Engineer: The target is Immunity protein 53 from Bradyrhizobium, possibly one domain of it: MGYADADPPYKLQDVGDVLERLERWYAAQCNGDWEHTYGITIETLDNPGWNFKVELRDTYLSGRTFEEVAEPQSSDHRKFFHCRVKDDVFAGACPPDRLGEVISIFLRGAETRSAEQIEKLAR

The starting nanobody, numbered sequentially along its chain, is: QVQLVESGGRLVQTGGSLRLSCAASGDILKILIVGWFRQAPGKEREFVAAIGGFVGSRYYADSVAGRFTISRDNAKNTVALQMNSLKPEDTAIYYCAADTGPSGDRFFPYWGQGTQVTVSS

Co-folded model of the target and the binder:
């Protein structure tokens, strides 16, 4: 019951377009330096599917762990889904119709702060 | 730079309801989280509620959970705090605050000037 009254993880009823929210995060990182060295990569995969990467170095997210999201592996190479942070890179991979879900997982992790941390810093 | 202006504070009776609003202007795309804090006379400032700027995750202090609701209107660049079932101990100056990213030493570098809420017995 603590400090949080958040919606369930994958229900984003009150959020706008996921792309608009990613744009807001990206704009917030732009400081004249970070965006010239690091960034966001979205590319297609041969499975088929998507690879979504965000370089976290020199952002407020550097050194943070996100909860890994992975669906059980399948013998069908077209059925894969995983997100994790490794070496200061958020990396997600997904089938063709699930890119928005990967981006939403990133944005939730990028926004989440523990209730204890918020209360401690605000005192 | 971000400017925040609170509104809506007034005198209400115990058990009543009140809605506070926080209007943001300036570099609003850089806001990561908006929070409400309050300070009663002779007490330290305490956290009330917060809402994230991307996904809209909501956080509440235990003392207000179930009674207060924080919400965000991106079209108006405002954050609202709906306060129900008000008690005399909710009497305080309520402040809106925003954080725009890593600032090293400070969490929530931007603050409004506050709005007074008084809950009578």
């Amino acid at each position: 019951m603590g400090y949080a009254d958040a919606d369930p993880p994958y229900k984003l009823q009150d959020v706008g377009d996921v792309l608009e929210r990613l744009e807001r995060w990206y704009a917030a990182q732009c400081n004249g330096d970070w965006e010239h060295t690091y960034g966001i990569t979205i590319e297609t995969l041969d499975n088929p599917g998507w690879n979504f990467k965000v370089e976290l170095r020199d952002t407020y997210l550097s050194g943070r762990t996100f909860e890994e999201v992975a669906e059980p592996q399948s013998s069908d190479h077209r059925k894969f889904f995983h997100c994790r942070v490794k070496d200061d890179v958020f990396a997600g991979a997904c089938p063709p119709d699930r890119l928005g879900e990967v981006i939403s997982i990133f944005l939730r992790g990028a926004e989440t702060r523990s209730a204890e941390q918020i209360e401690k810093l605000a005192r | 730079q971000v400017q925040l202006v609170e509104s809506g504070g007034r005198l209400v009776q115990t058990g009543g309801s009140l809605r506070l609003s926080c209007a943001a202007s300036g570099d609003i795309l850089k806001i990561l989280i908006v929070g409400w804090f309050r300070q009663a006379p002779g007490k330290e400032r305490e956290f009330v509620a917060a809402i994230g700027g991307f996904v809209g995750s909501r956080y509440y202090a235990d003392s207000v959970a179930g009674r207060f609701t924080i919400s965000r209107d991106n079209a108006k660049n405002t954050v609202a705090l709906q306060m129900n079932s008000l008690k005399p101990e909710d009497t305080a100056i309520y402040y809106c605050a925003a954080d725009t990213g890593p600032s090293g030493d400070r969490f929530f570098p931007y603050w409004g000037q506050g709005t007074q809420v008084t809950v009578s017995s």

Analyst: Every structure and outcome here is a computed prediction, not an experimental measurement.

Engineer: What happens with the binder's Leu32 to Trp in CDR1 and Gly56 to Lys in CDR2?

Analyst: That mutant scores below the start, which remains the current lead. Neither has a reliable placement on the target, so contacts cannot explain the difference.

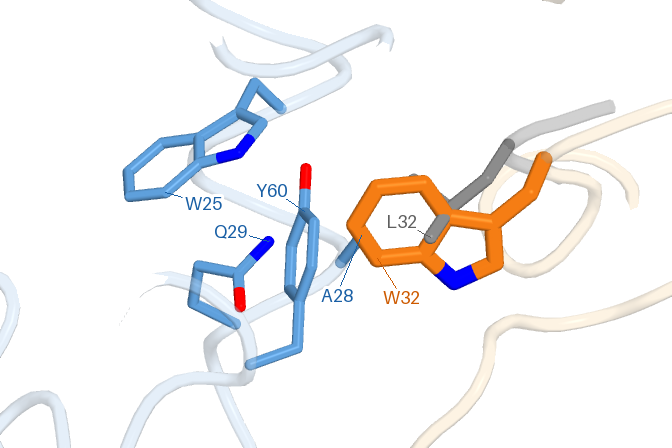
Leu32 to Trp is shown with target Trp25, Ala28, Gln29 and Tyr60, with the old side chain gray, the new one orange and the target blue. The close-ups each come from a single predicted structure, whose polar contacts are dashed; the text follows the consensus of the predictions, so the two can differ.

Engineer: What about Gly53 to Ala and Arg58 to Thr in CDR2, with Gly101 to Met in CDR3?

Analyst: Computed binding goes up sharply, making this the current lead. A defined pose appears: Ala53's backbone hydrogen-bonds to target Glu111, and Met101 rests against target Ala28 and Tyr60. Thr58 makes no lasting contact. Methionine plausibly supplies nonpolar surface that glycine lacks, though this mutant cannot apportion the credit.

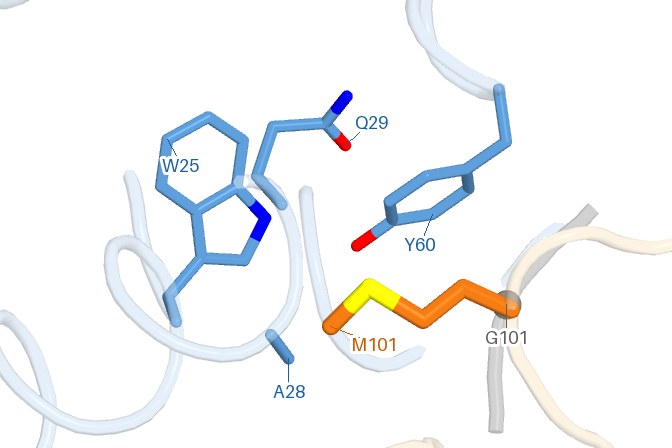
Gly101 to Met is shown with target Trp25, Ala28, Gln29 and Tyr60.

Engineer: And Leu29 to Glu in CDR1, Gly52 to Tyr in CDR2, and Met101 to Val?

Analyst: This scores far below the current lead, and the pose becomes uncertain. Previously, Leu29 lay against target Arg24 and Gly52 grazed target Glu111. Shortening Met101 may cost its reach to target Ala28 and Tyr60, but any of the replacements could be responsible.

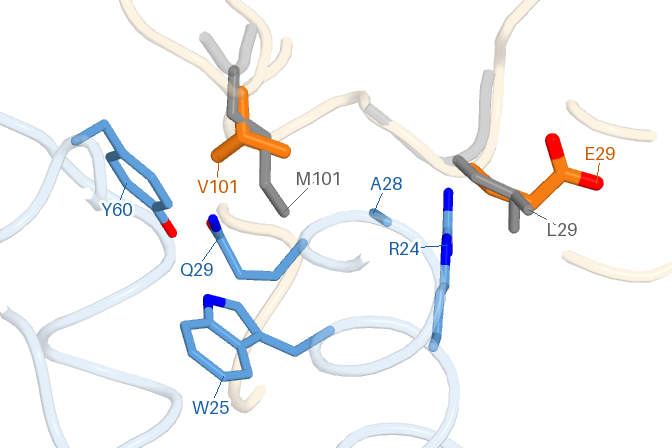
Met101 to Val and Leu29 to Glu are overlaid on the earlier pose, with target Arg24, Trp25, Ala28, Gln29 and Tyr60.

Engineer: How about Leu32 to Tyr, Phe54 to Ile in CDR2, and Gly104 to Arg in CDR3?

Analyst: They are predicted to destabilize the complex. The pose shifts, with Tyr32 keeping leucine's contacts to target Tyr60 and Glu111. Ile54 stays on target Leu107, Ala110 and Glu111 but loses Arg21, Arg24 and Trp25. The backbone hydrogen bonds from binder positions 104 and 106 to target Arg113 vanish, perhaps because the added arginine repels it.

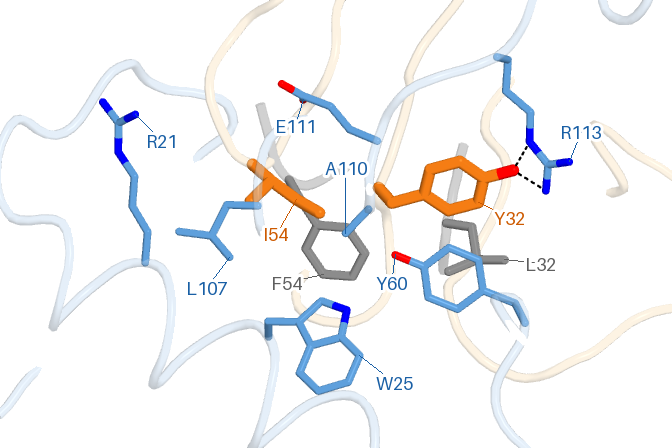
Phe54 to Ile and Leu32 to Tyr are shown with target Arg21, Trp25, Tyr60, Leu107, Ala110, Glu111 and Arg113.

Engineer: What do Ala53 to Lys and Phe54 to His do?

Analyst: Computed binding goes down steeply, leaving no dependable pose. Both original residues hydrogen-bond through their backbones to target Glu111, and Phe54 covers target Trp25, Leu107 and Ala110. That nonpolar patch may suit histidine poorly, or lysine may crowd the loop.

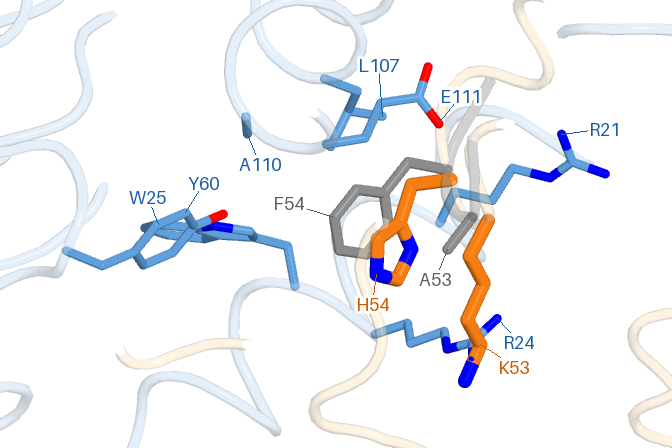
Phe54 to His and Ala53 to Lys are overlaid on the earlier pose, with target Arg21, Arg24, Trp25, Tyr60, Leu107, Ala110 and Glu111.

Engineer: Take Leu32 to Asn, Tyr59 to Val in CDR2, and Ser103 to Glu in CDR3.

Analyst: The mutant scores below the current lead. In a shifted pose, Asn32 hydrogen-bonds to target Ala110's backbone but leaves Tyr60, and Val59 trades target Ile118 for Ser114 and Ala115. Glu103 forms salt bridges with target Arg64 and Arg113, where serine hydrogen-bonded to Arg113. The polar gains apparently fail to repay the lost contacts.

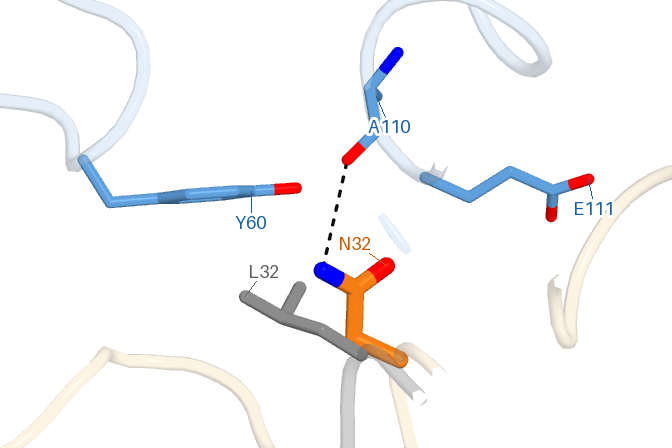
Leu32 to Asn is shown with target Tyr60, Ala110 and Glu111.

Engineer: And Ile28 to Arg in CDR1, Phe54 to Gly, and Gly104 to Phe?

Analyst: A large drop in computed binding follows, with no trustworthy pose. Ile28 and Gly104 had backbone hydrogen bonds to target Arg24 and Arg113, respectively. Removing the ring at 54 probably leaves the patch around target Leu107 uncovered, although that replacement is not isolated.

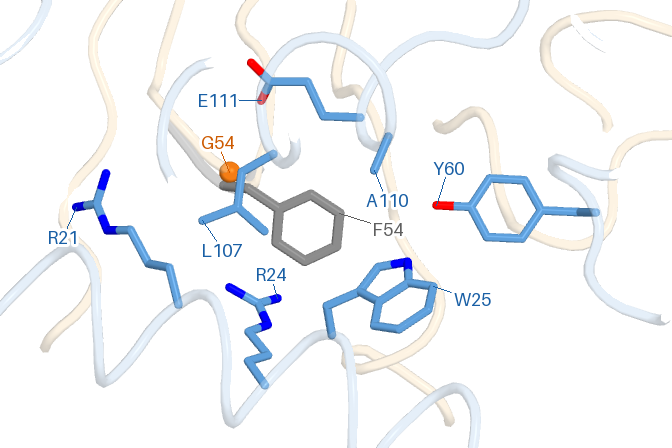
Phe54 to Gly is overlaid on the earlier pose, with target Arg21, Arg24, Trp25, Tyr60, Leu107, Ala110 and Glu111.

Engineer: What about Phe54 to Leu with Ser57 to Thr, both in CDR2?

Analyst: The pair is predicted to stabilize the complex and becomes the current lead. Leu54 covers less than phenylalanine but keeps target Leu107 and the backbone hydrogen bonds to Arg21 and Glu111. Thr57 gives up serine's bond to target Arg108 while adding packing and a backbone bond to Glu111. The pose shifts, and CDR1 gains backbone bonds to target Arg24. Either replacement could drive the gain.

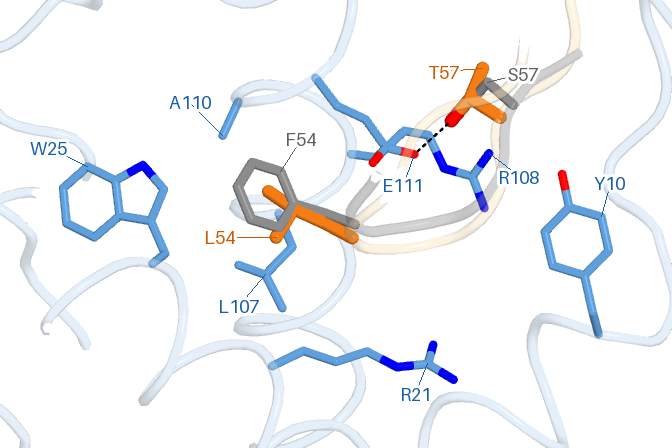
Phe54 to Leu and Ser57 to Thr are shown with target Tyr10, Arg21, Trp25, Leu107, Arg108, Ala110 and Glu111.

Engineer: How does Val55 to Phe in CDR2 fare alone?

Analyst: It scores far below the current lead. The ring keeps valine's contacts with target Leu107, Arg108 and Glu111 and adds Arg21 and Ser104. However, binder Leu29 and Ile31 lose their backbone bonds to target Arg24, and Ile33 leaves target Arg113. In this setting, the extra bulk may disturb CDR1's seating.

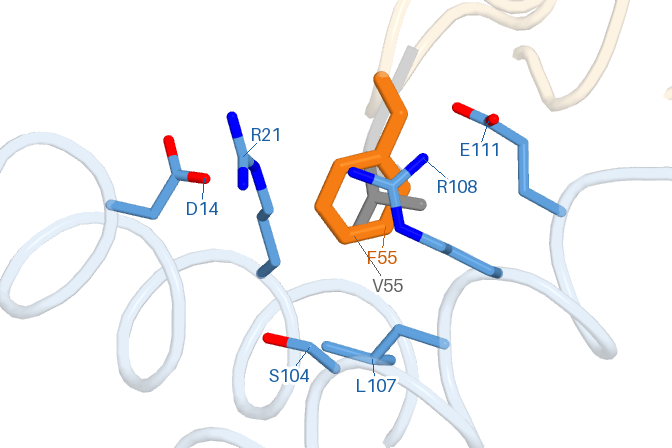
Val55 to Phe is shown with target Asp14, Arg21, Ser104, Leu107, Arg108 and Glu111.

Engineer: And Gly52 to Leu?

Analyst: Computed binding goes up, and the current lead now carries Leu52. Where glycine only brushed target Glu111, leucine lies against Glu111, Ser114 and Ala115, probably filling empty space along that helix. The pose adjusts: CDR1 loses backbone bonds to target Arg24, while Leu29 settles against target Arg24 and Ala28.

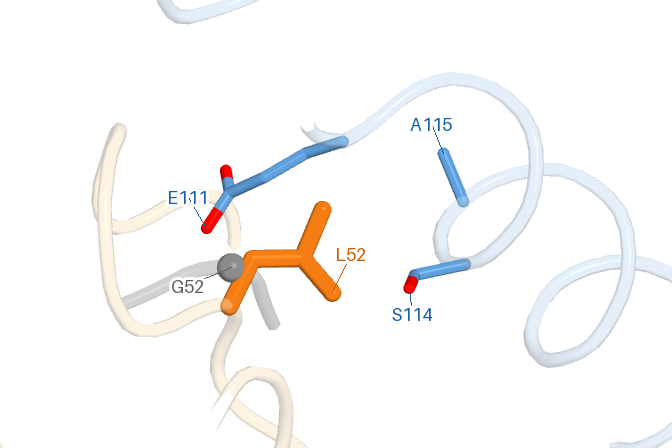
Gly52 to Leu is shown with target Glu111, Ser114 and Ala115.

Engineer: What does Met101 to Gly do?

Analyst: It is predicted to destabilize the complex severely. Position 101 loses its hold on target Ala28 and Tyr60, and binder Pro102 moving against Tyr60 does not compensate. This single replacement shows that the prediction depends on methionine, probably for its long nonpolar reach.

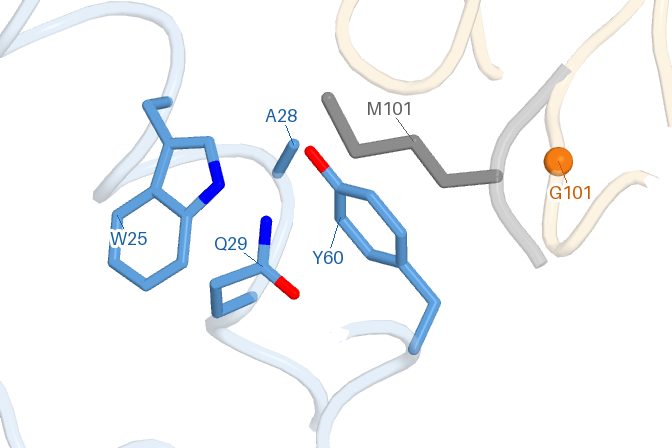
Met101 to Gly is shown with target Trp25, Ala28, Gln29 and Tyr60.

Engineer: How about Ile33 to Phe in CDR1?

Analyst: That scores below the current lead. Both side chains touch target Ser114 and Ile118, so the contacts leave the drop unexplained. A rigid ring may simply fit less comfortably.

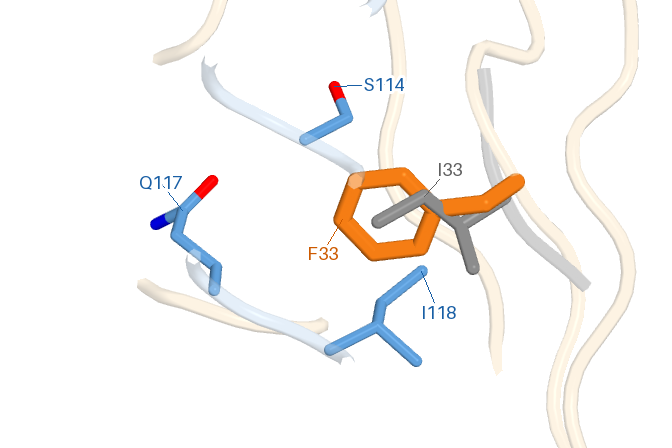
Ile33 to Phe is shown with target Ser114, Gln117 and Ile118.

Engineer: What of Leu29 to Phe, Ile33 to Val, Val55 to Phe, and Pro102 to Asp in CDR3?

Analyst: Together they score above the current lead and replace it. Val33 retains target Ser114 and Ile118. Phe55 lies against target Arg21, Leu107 and Arg108, without valine's backbone bonds. Phe29 merely skims target Ala28, giving up Arg24, and Asp102 loses proline's faint touch on target Tyr60. These contacts do not explain the gain. Since Phe55 alone hurt earlier, its effect may depend on its companions or on Leu52.

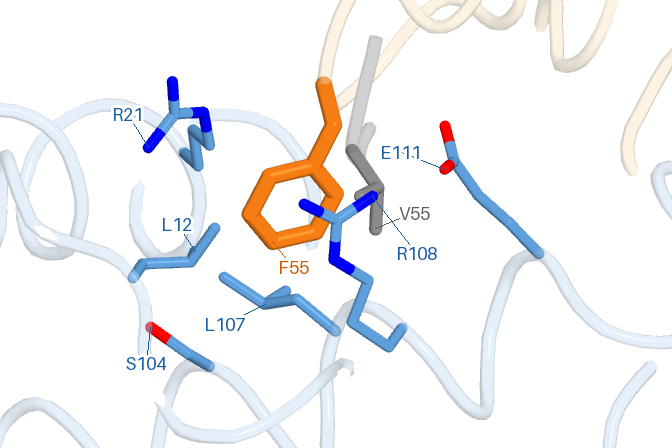
Val55 to Phe is shown with target Leu12, Arg21, Ser104, Leu107, Arg108 and Glu111.

Engineer: And Lys30 to Glu in CDR1 with Phe55 to Trp?

Analyst: Computed binding goes down a long way. Position 30 hardly meets target Ala28 with either residue. Trp55 keeps phenylalanine's partners and adds target Ser104, but binder Val33 loses target Ser114. The larger ring may unsettle the fit, though the charge reversal could also matter.

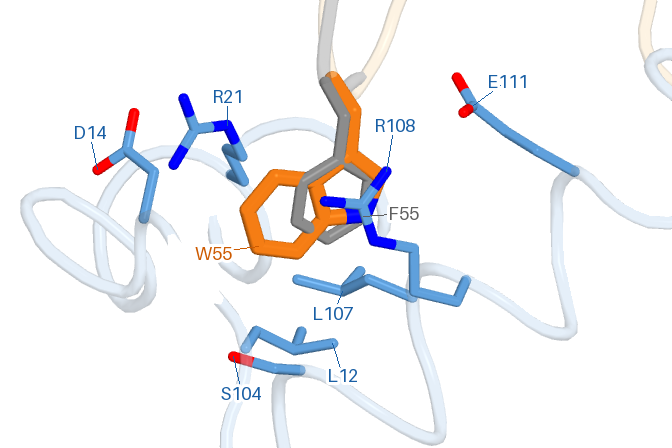
Phe55 to Trp is shown with target Leu12, Asp14, Arg21, Ser104, Leu107, Arg108 and Glu111.

Engineer: What about Phe55 to His?

Analyst: The replacement is predicted to destabilize the complex. His55 hydrogen-bonds to target Ser104 and, through its backbone, to Glu111, but abandons Arg21 and Leu107. Here, nonpolar coverage seems worth more than those bonds.

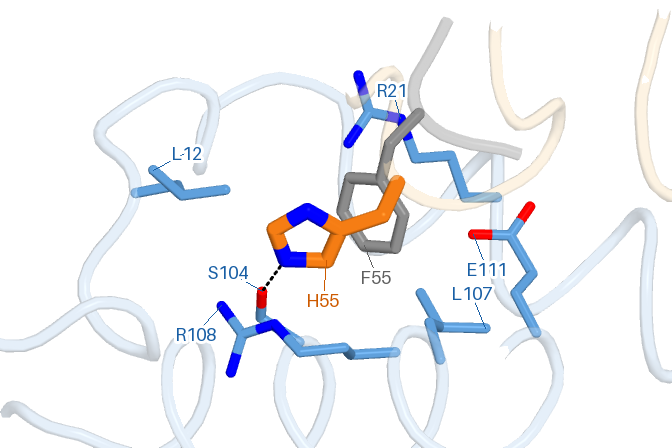
Phe55 to His is shown with target Leu12, Arg21, Ser104, Leu107, Arg108 and Glu111.

Engineer: Which design comes out best overall?

Analyst: The lead with Phe29, Val33, Leu52, Ala53, Leu54, Phe55, Thr57, Thr58, Met101 and Asp102 scores far above the start and has a confidently predicted interface: QVQLVESGGRLVQTGGSLRLSCAASGDIFKILVVGWFRQAPGKEREFVAAILALFGTTYYADSVAGRFTISRDNAKNTVALQMNSLKPEDTAIYYCAADTMDSGDRFFPYWGQGTQVTVSS

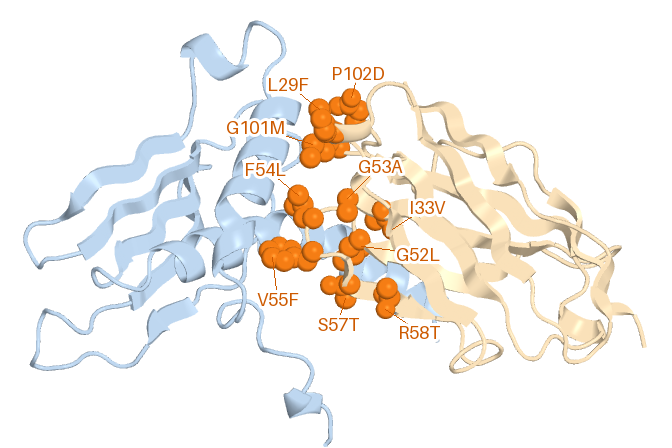
The final complex shows the target in pale blue, the binder in pale orange, and side chains differing from the start as orange spheres.

Engineer: What does this target want from a binder?

Analyst: The predictions favor nonpolar coverage of its helical surface from Leu107 to Ala122. Binder Leu52 fits against target Glu111 and Ala115, while Leu54 covers target Leu107 and bonds through its backbone to Arg21 and Glu111. Position 55 favors a hydrophobic residue, with phenylalanine's benefit depending on context. Binder Val33, Ala50, Tyr59, Phe107 and Phe108 gather around target Ile118, and framework Phe37 and Phe47 meet target Leu121. Nearby, the target's loop residue Tyr60 takes binder Leu32 and the long side chain of Met101, which also reaches target Ala28.

The predictions argue against stripping the side chain at 101, placing phenylalanine at 33, or trading nonpolar packing for hydrogen bonds at 55. Less certainly, since they come in combinations, they disfavor glycine or histidine at 54, tryptophan at 55, and replacing Leu32.